# Designing a minibinder against a Planctomycetota anti-sigma factor antagonist

The target was the anti-sigma factor antagonist of a Planctomycetota bacterium.

Target sequence: MRKFELKTQIVQKTLCARLSSDVDSGNAVILRSELAKAIQNGPPVVLLDLADVRKMDSAGIAVLVEMHDRLKQEGRQMGLINTPETVRGLLELLGVFEIYADMETGLKATKKLQANWQRLHDPTKPVE

Starting binder sequence: SEVEEIEEFLAQLLEELRDVRSGRNGGDNRDLIFILETLQRYVIRRYRQVRRRRRRRRRRRRR

Predicted complex (target, then binder):
């Protein structure tokens, strides 16, 4: 029985973050803190891997909505991958999340956004 | 329907907020209340959006 843990890695200039357990009111604040740290000054695209999440209550969804809005305000994107059927319906109902089947699909789908973000925020390009 | 599913989720969310505000969960609830209240505002906005779309389709059918 492991406590909540956020496992992160960079894949093709994308932050891939895997949630290690179900999310409820008991650990949602921890998830919020860990996600905020992981996305700070990070890549333009974040893919959250939900393969190990069988249940997510309102508190967990609230964290994801907050992080989605935060990233969007920065011109960035959050996507969900490996979303189990037990949580997919509600996430789709809210109509805000980009949901991909797996990491390969998510990486392919977000390549254009990442390339565009790099072009607009490229520190080697002159500001006109 | 999509409208009814959002209504059900909102009702559940409001019940959870009531429980958390009453202190039934114990511990420090300030951050939890904040994120749930933020979700509540988002869900209400989404609900109004979906209802507005449904109403526009109804009016076009009547004409």
């Amino acid at each position: 029985m492991r406590k909540f843990e956020l496992k992160t890695q960079i894949v093709q200039k994308t932050l891939c973050a895997r949630l290690s357990s179900d999310v409820d009111s008991g650990n949602a604040v921890i998830l919020r803190s860990e996600l905020a740290k992981a996305i700070q000054n990070g890549p333009p695209v974040v893919l959250l891997d939900l393969a190990d999440v069988r249940k997510m209550d309102s508190a967990g969804i609230a964290v994801l909505v907050e992080m989605h809005d935060r990233l969007k305000q920065e011109g960035r994107q959050m996507g969900l991958i490996n979303t189990p059927e037990t949580v997919r319906g509600l996430l789709e109902l809210l109509g805000v999340f980009e949901i991909y089947a797996d990491m390969e699909t998510g990486l392919k789908a977000t390549k254009k956004l990442q390339a565009n973000w790099q072009r607009l925020h490229d520190p080697t390009k002159p500001v006109e | 329907s999509e409208v009814e599913e959002i209504e059900e989720f909102l009702a559940q969310l409001l019940e959870e907020l009531r429980d958390v505000r009453s202190g039934r969960n114990g511990g420090d609830n300030r951050d939890l209340i904040f994120i749930l209240e933020t979700l509540q505002r988002y869900v209400i906005r989404r609900y109004r959006q979906v209802r507005r779309r449904r109403r526009r389709r109804r009016r076009r059918r009547r004409r």

All structures and outcomes below are unverified predictions, computed rather than measured.

## Mutant 1

With Ile6→Leu, Phe9→Leu and Leu13→Thr applied to the starting binder's first helix, predicted binding was enhanced. Position 6 still rested on target Leu93. The smaller Leu9 kept target Leu90 and reached Leu93, but gave up Ile61 and Leu94, while position 13 remained marginal. Elsewhere, binder Glu16 gained a hydrogen bond to target Ser25, and binder Ile35 reached Val63 and Glu66, so the benefit may have been indirect. This mutant became the current lead.

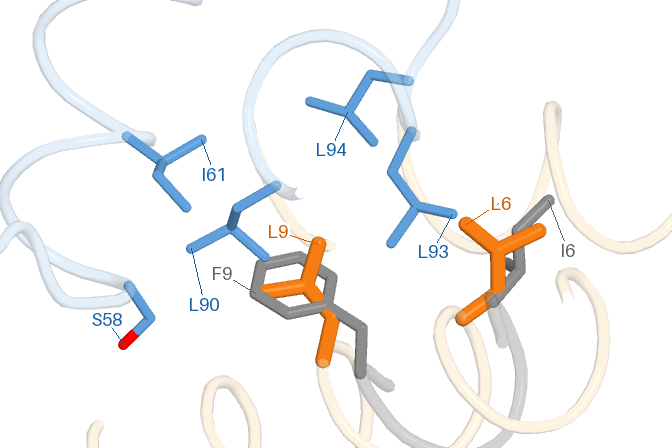
Phe9→Leu and Ile6→Leu near target Ile61, Leu90, Leu93 and Leu94, with old side chains gray, new ones orange and target residues blue. In every panel, a dashed line is a polar contact in that particular model; the description keeps to bonds found in a majority of the models.

## Mutant 2

With Glu5→Gly and Leu36→Asn, modelled affinity decreased sharply. Gly5 scarcely reached target Leu93, where glutamate had packed. In the second helix, Leu36 had lain against target Ser58, whereas polar Asn36 only grazed that region. Both losses of packing plausibly mattered, and glycine also tends to destabilize helices.

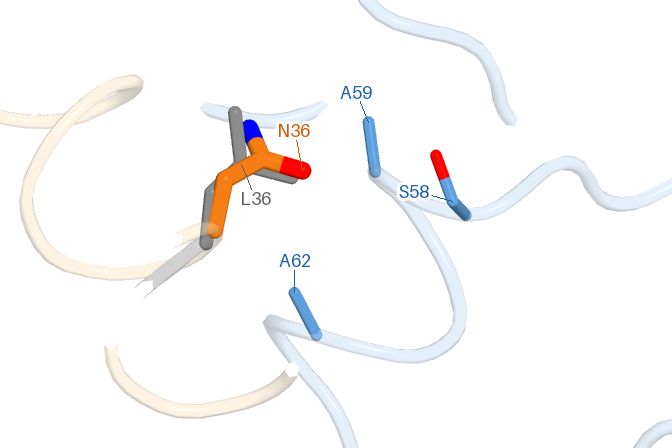
Leu36→Asn beside target Ser58, Ala59 and Ala62.

## Mutant 3

When the binder carried Leu39→Met and Tyr42→Phe, its computed affinity fell. Both second-helix residues kept their packing and added target Leu94. However, Phe42 lacked the hydroxyl that had hydrogen-bonded to target Asp69, and binder Asp31 lost its salt bridge to Arg32. The extra nonpolar contact apparently did not repay such polar losses.

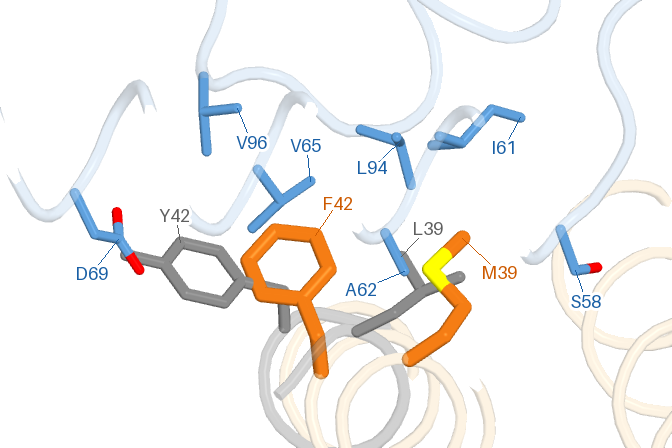
Leu39→Met and Tyr42→Phe with target Ile61, Ala62, Val65, Asp69 and Leu94.

## Mutant 4

Taken together, Leu6→Arg, Leu39→Ser and Tyr42→Trp appeared to disfavor binding strongly in the model. No reliable bound arrangement emerged, so the new contacts were unknown. Serine was probably too small to replace Leu39 against target Ile61 and Ala62, but the charge at position 6 or the bulk at 42 could also have contributed.

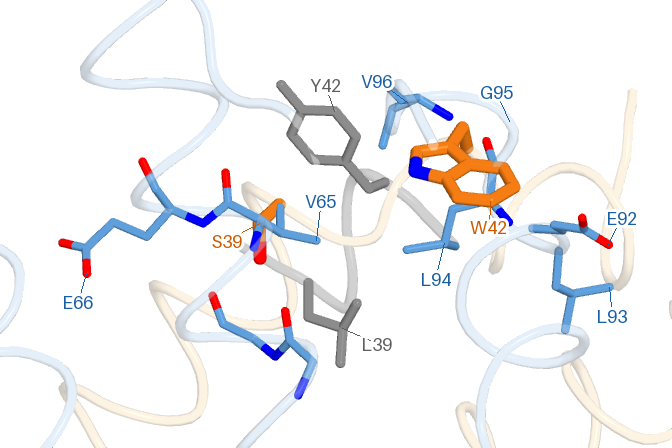
Tyr42→Trp and Leu39→Ser, overlaid on the current lead's pose, near target Ile61, Ala62, Val65 and Leu94.

## Mutant 5

With Gln12→Ser, Thr13→Leu and Val43→Leu in place, the target was predicted to be held far more weakly. Positions 12 and 13 still just brushed target Ser58, and Leu43 touched Leu94 as valine had. Binder Glu16 lost its hydrogen bond to target Ser25 and binder Ile35 lost Glu66, but other contacts formed, leaving the size of the decline unexplained.

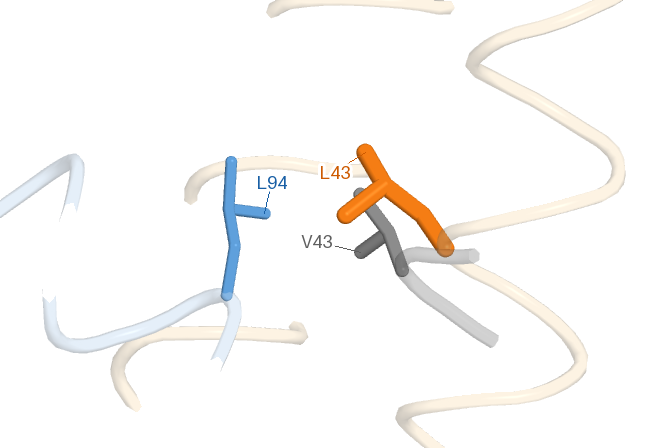
Val43→Leu beside target Leu94.

## Mutant 6

With Ile35→Tyr and Tyr42→Met applied, predicted binding was greatly reduced. The larger Tyr35 left target Ala62 and reached Val29, while the neighboring salt bridge between binder Asp31 and target Arg32 disappeared. Met42 still covered target Val65 and Val96 but offered Asp69 no hydrogen bond. Either a poorly fitting ring or the lost polar pairings could have been responsible.

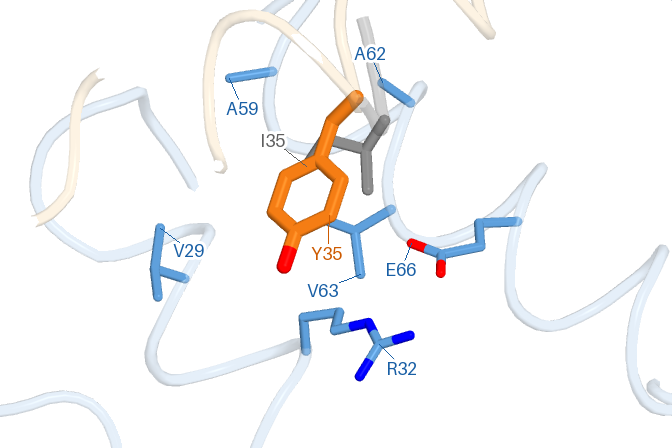
Ile35→Tyr among target Val29, Arg32, Ala62, Val63 and Glu66.

## Mutant 7

Following Leu9→Phe, Thr13→Ile and Tyr42→Arg, modelled affinity increased. The restored Phe9 spanned target Ser58, Ile61, Leu90 and Leu94, while Ile13 stayed peripheral. Arg42 preserved the packing on target Val65 and Val96 and replaced the hydrogen bond to Asp69 with a salt bridge. A long nonpolar stem with a positive tip seemed well suited to valines bordered by an acid, although the gain could not be assigned to one replacement. All three were carried forward.

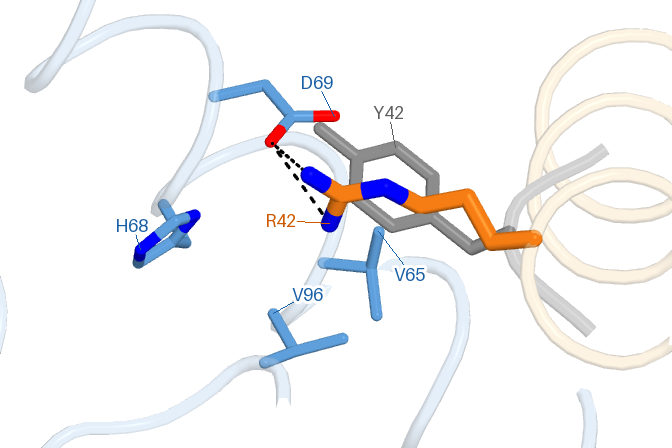
Tyr42→Arg with target Val65, His68, Asp69 and Val96.

## Mutant 8

When the binder carried Leu6→Arg, Leu36→Met and Val50→Glu, its expected affinity fell. Arg6 packed against target Leu93 and hydrogen-bonded to its backbone, but binder Arg46 lost its own bond to that backbone, suggesting competition. Met36 shifted from target Ser58 to Ala59, and position 50 made no lasting contact in either form. New hydrogen bonds from binder Glu16 to target Ser58 did not compensate.

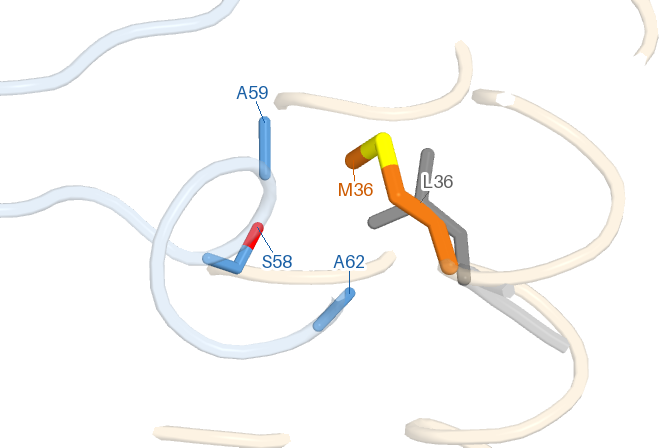
Leu36→Met near target Ser58, Ala59 and Ala62.

## Mutant 9

As a set, Leu6→Ala, Phe9→Ile and Arg42→Ser appeared highly unfavorable to predicted binding. The binder could not be placed with confidence. All three side chains had shrunk, presumably withdrawing cover from the target's leucine patch and valines, and serine could not form the salt bridge to target Asp69.

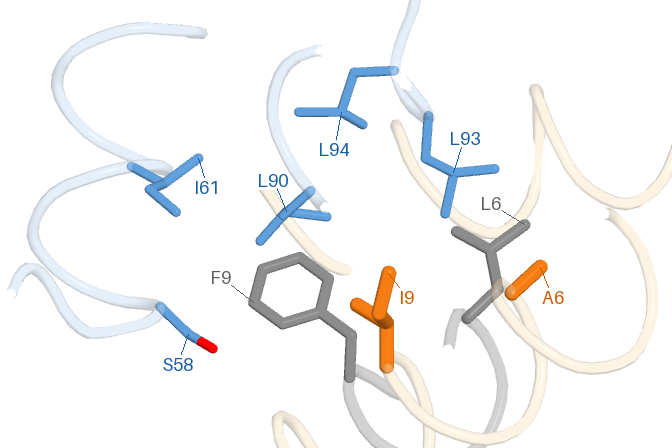
Phe9→Ile and Leu6→Ala near target Ile61, Leu90, Leu93 and Leu94.

## Mutant 10

With Leu36→Ala and Arg46→Glu, the modelled hold on the target was much weaker. The position of the binder was again uncertain. Alanine offered little to replace leucine's packing on target Ser58. Arg46 had rested on target Leu94 and bonded to the Leu93 backbone, and glutamate cannot ordinarily donate a hydrogen bond to a backbone carbonyl.

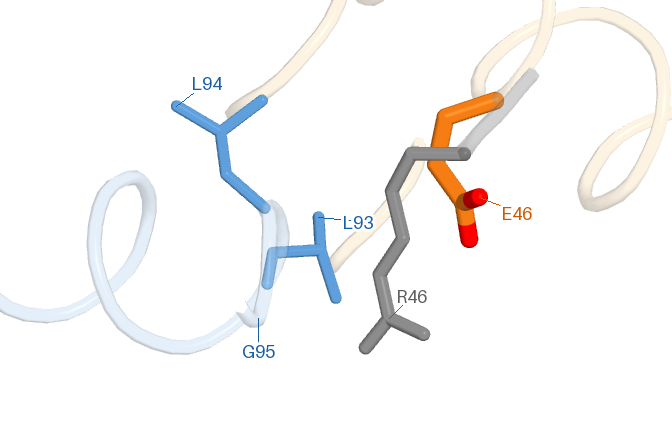
Arg46→Glu beside target Leu93, Leu94 and Gly95.

## Mutant 11

With Glu2→Asn and Arg42→Lys applied, predicted binding was enhanced. Asn2 touched target Leu93 as glutamate had, without placing a charge beside it. Lys42 gave up target Val96 but retained Val65 and the Asp69 salt bridge, suggesting that the charge pair mattered more than broad packing. The contacts did not explain the gain itself. This mutant became the current lead.

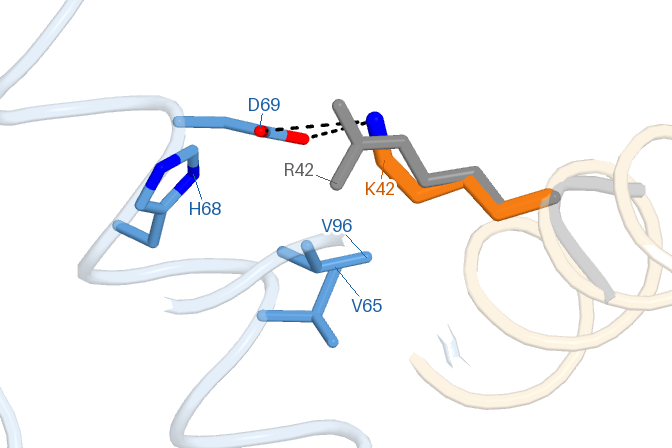
Arg42→Lys with target Val65, His68, Asp69 and Val96.

## Mutant 12

After Gln12→Glu and Gly26→Thr, computed affinity increased. Gln12 had hardly reached target Ser58, whereas Glu12 packed against Asp57 and Ser58 and hydrogen-bonded to the Ser58 backbone. A carboxylate suits the exposed amides at the start of a helix, which may have outweighed repulsion from target Asp57. Position 26, in the binder's loop, stayed clear of the target, though an indirect effect was possible; nearby, binder Asp28 gained contact with target Val29. Both replacements were kept.

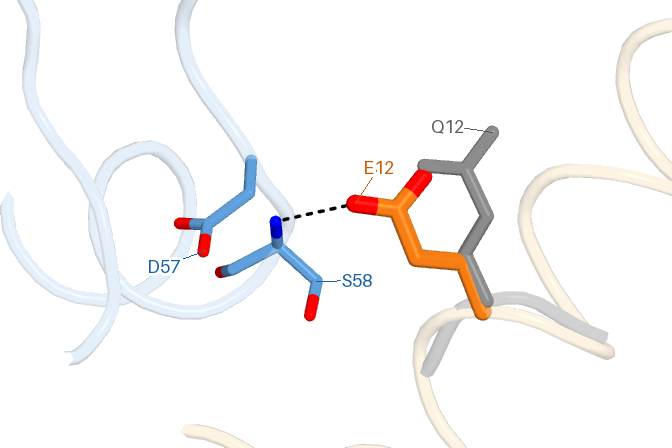
Gln12→Glu beside target Asp57 and Ser58.

## Mutant 13

When the binder carried Glu5→Pro, Asp19→Asn and Leu39→Phe, its predicted affinity fell steeply. Pro5 still met target Leu93, and position 19 remained outside the interface. Phe39 traded target Ser58 for Val65 and Leu94. Binder Asn2 lost target Leu93 and binder Glu12 left Asp57, perhaps because proline distorted the first helix or the ring shifted the fit.

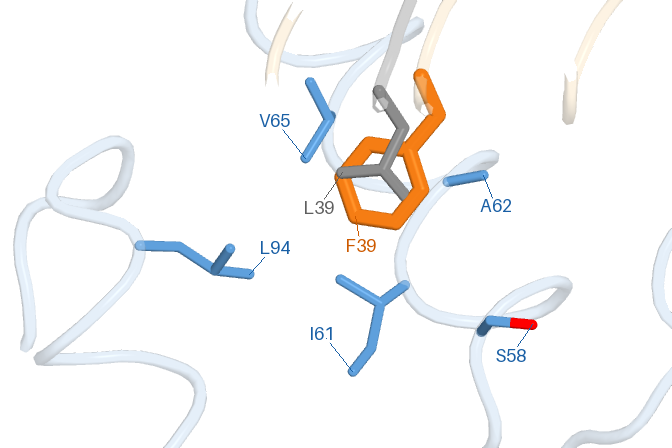
Leu39→Phe among target Ser58, Ile61, Ala62, Val65 and Leu94.

## Mutant 14

Taken together, Phe9→Leu and Asp31→Leu appeared to disfavor binding in the model. Leu9 kept target Ser58 and Leu90 but no longer reached Ile61 or Leu94. Leu31 still lay against target Arg32, without the salt bridge. Either loss was a plausible cause.

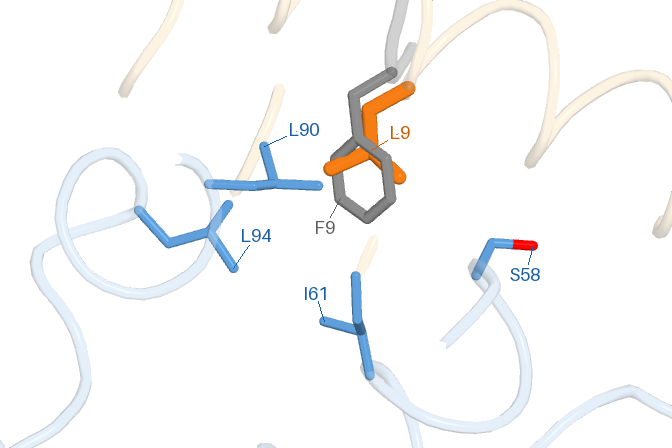
Phe9→Leu with target Ser58, Ile61, Leu90 and Leu94.

## Mutant 15

With Glu16→Asn and Asp31→Leu, the target was predicted to be held about equally tightly. Glu16 had packed on target Ala59 with its charge close to Asp57; neutral Asn16 instead hydrogen-bonded to Asp57 and Ser58. Leu31 again gave up the salt bridge to target Arg32. Either the effects cancelled, or that bridge mattered little and Phe9→Leu explained the previous decline. The current lead was retained.

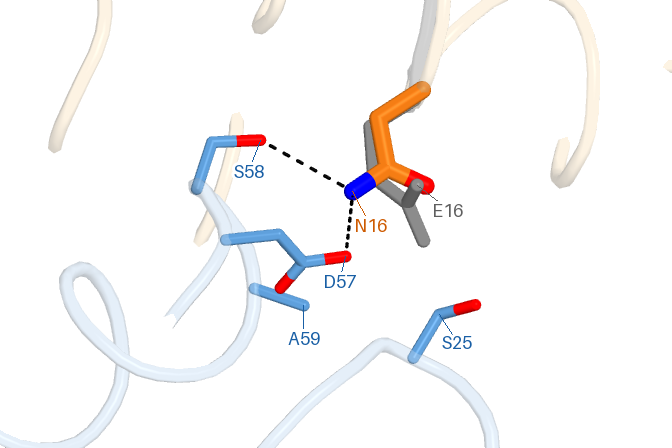
Glu16→Asn near target Ser25, Asp57, Ser58 and Ala59.

## Mutant 16

With Asn2→Tyr, Ile35→Thr and Leu39→Phe applied, predicted binding was reduced. Tyr2 kept the contact with target Leu93, and Thr35 lost Val63 while gaining a hydrogen bond to Glu66. Phe39 added target Val65 and Leu94, but binder Leu36 lost Ser58 and Ala62. The ring may have gained its contacts at a neighbor's expense.

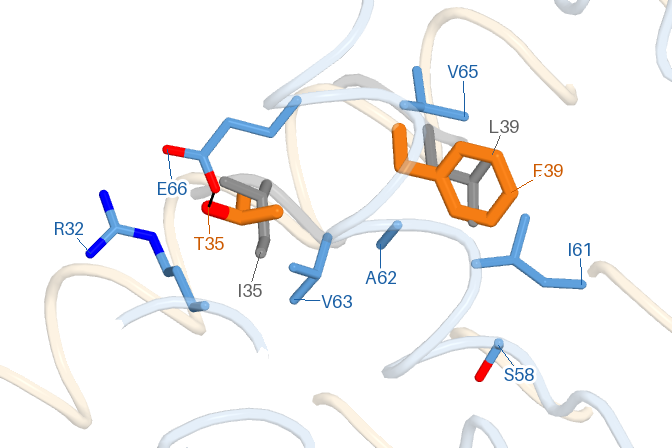
Leu39→Phe and Ile35→Thr with target Ile61, Ala62, Val63, Val65 and Glu66.

## What the predictions favor

Mutant 12 was the best design overall, with a confidently modelled interface and predicted binding far stronger than at the start. Its net replacements were Glu2→Asn, Ile6→Leu, Gln12→Glu, Leu13→Ile, Gly26→Thr and Tyr42→Lys.

Final binder sequence: SNVEELEEFLAEILEELRDVRSGRNTGDNRDLIFILETLQRKVIRRYRQVRRRRRRRRRRRRR

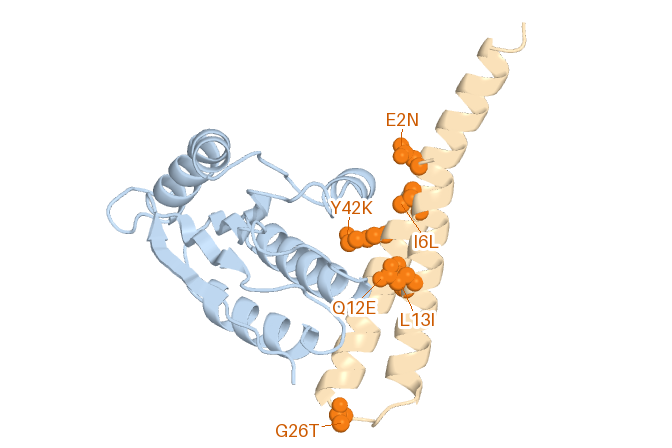
The final complex, with the target pale blue, the binder pale orange and side chains that differ from the start as orange spheres.

Because every mutant combined replacements, preferences at single positions remain inferences. The predictions favor a nonpolar core: binder Leu6 on target Leu93, Phe9 across Ile61, Leu90 and Leu94, and branched aliphatic residues at binder positions 35, 36 and 39 around target Ser58 and Ala62. Leucine at position 9 appeared in one improved mutant, but covered less of the patch.

Around this core, they favor polar groups with specific partners: a long, positive side chain at binder position 42 for target Asp69, binder Arg46 for the target Leu93 backbone, and binder Glu12 for the target Ser58 backbone. Binder positions 16 and 31 tolerated a joint change.

The changes to avoid, each seen only in mutants with weaker predicted binding, were small or polar residues in the core, aromatic rings at 35 or 39, methionine at 36 or 39, glycine or proline at 5, an acid at 46, and any residue at 42 that left target Asp69 without a partner.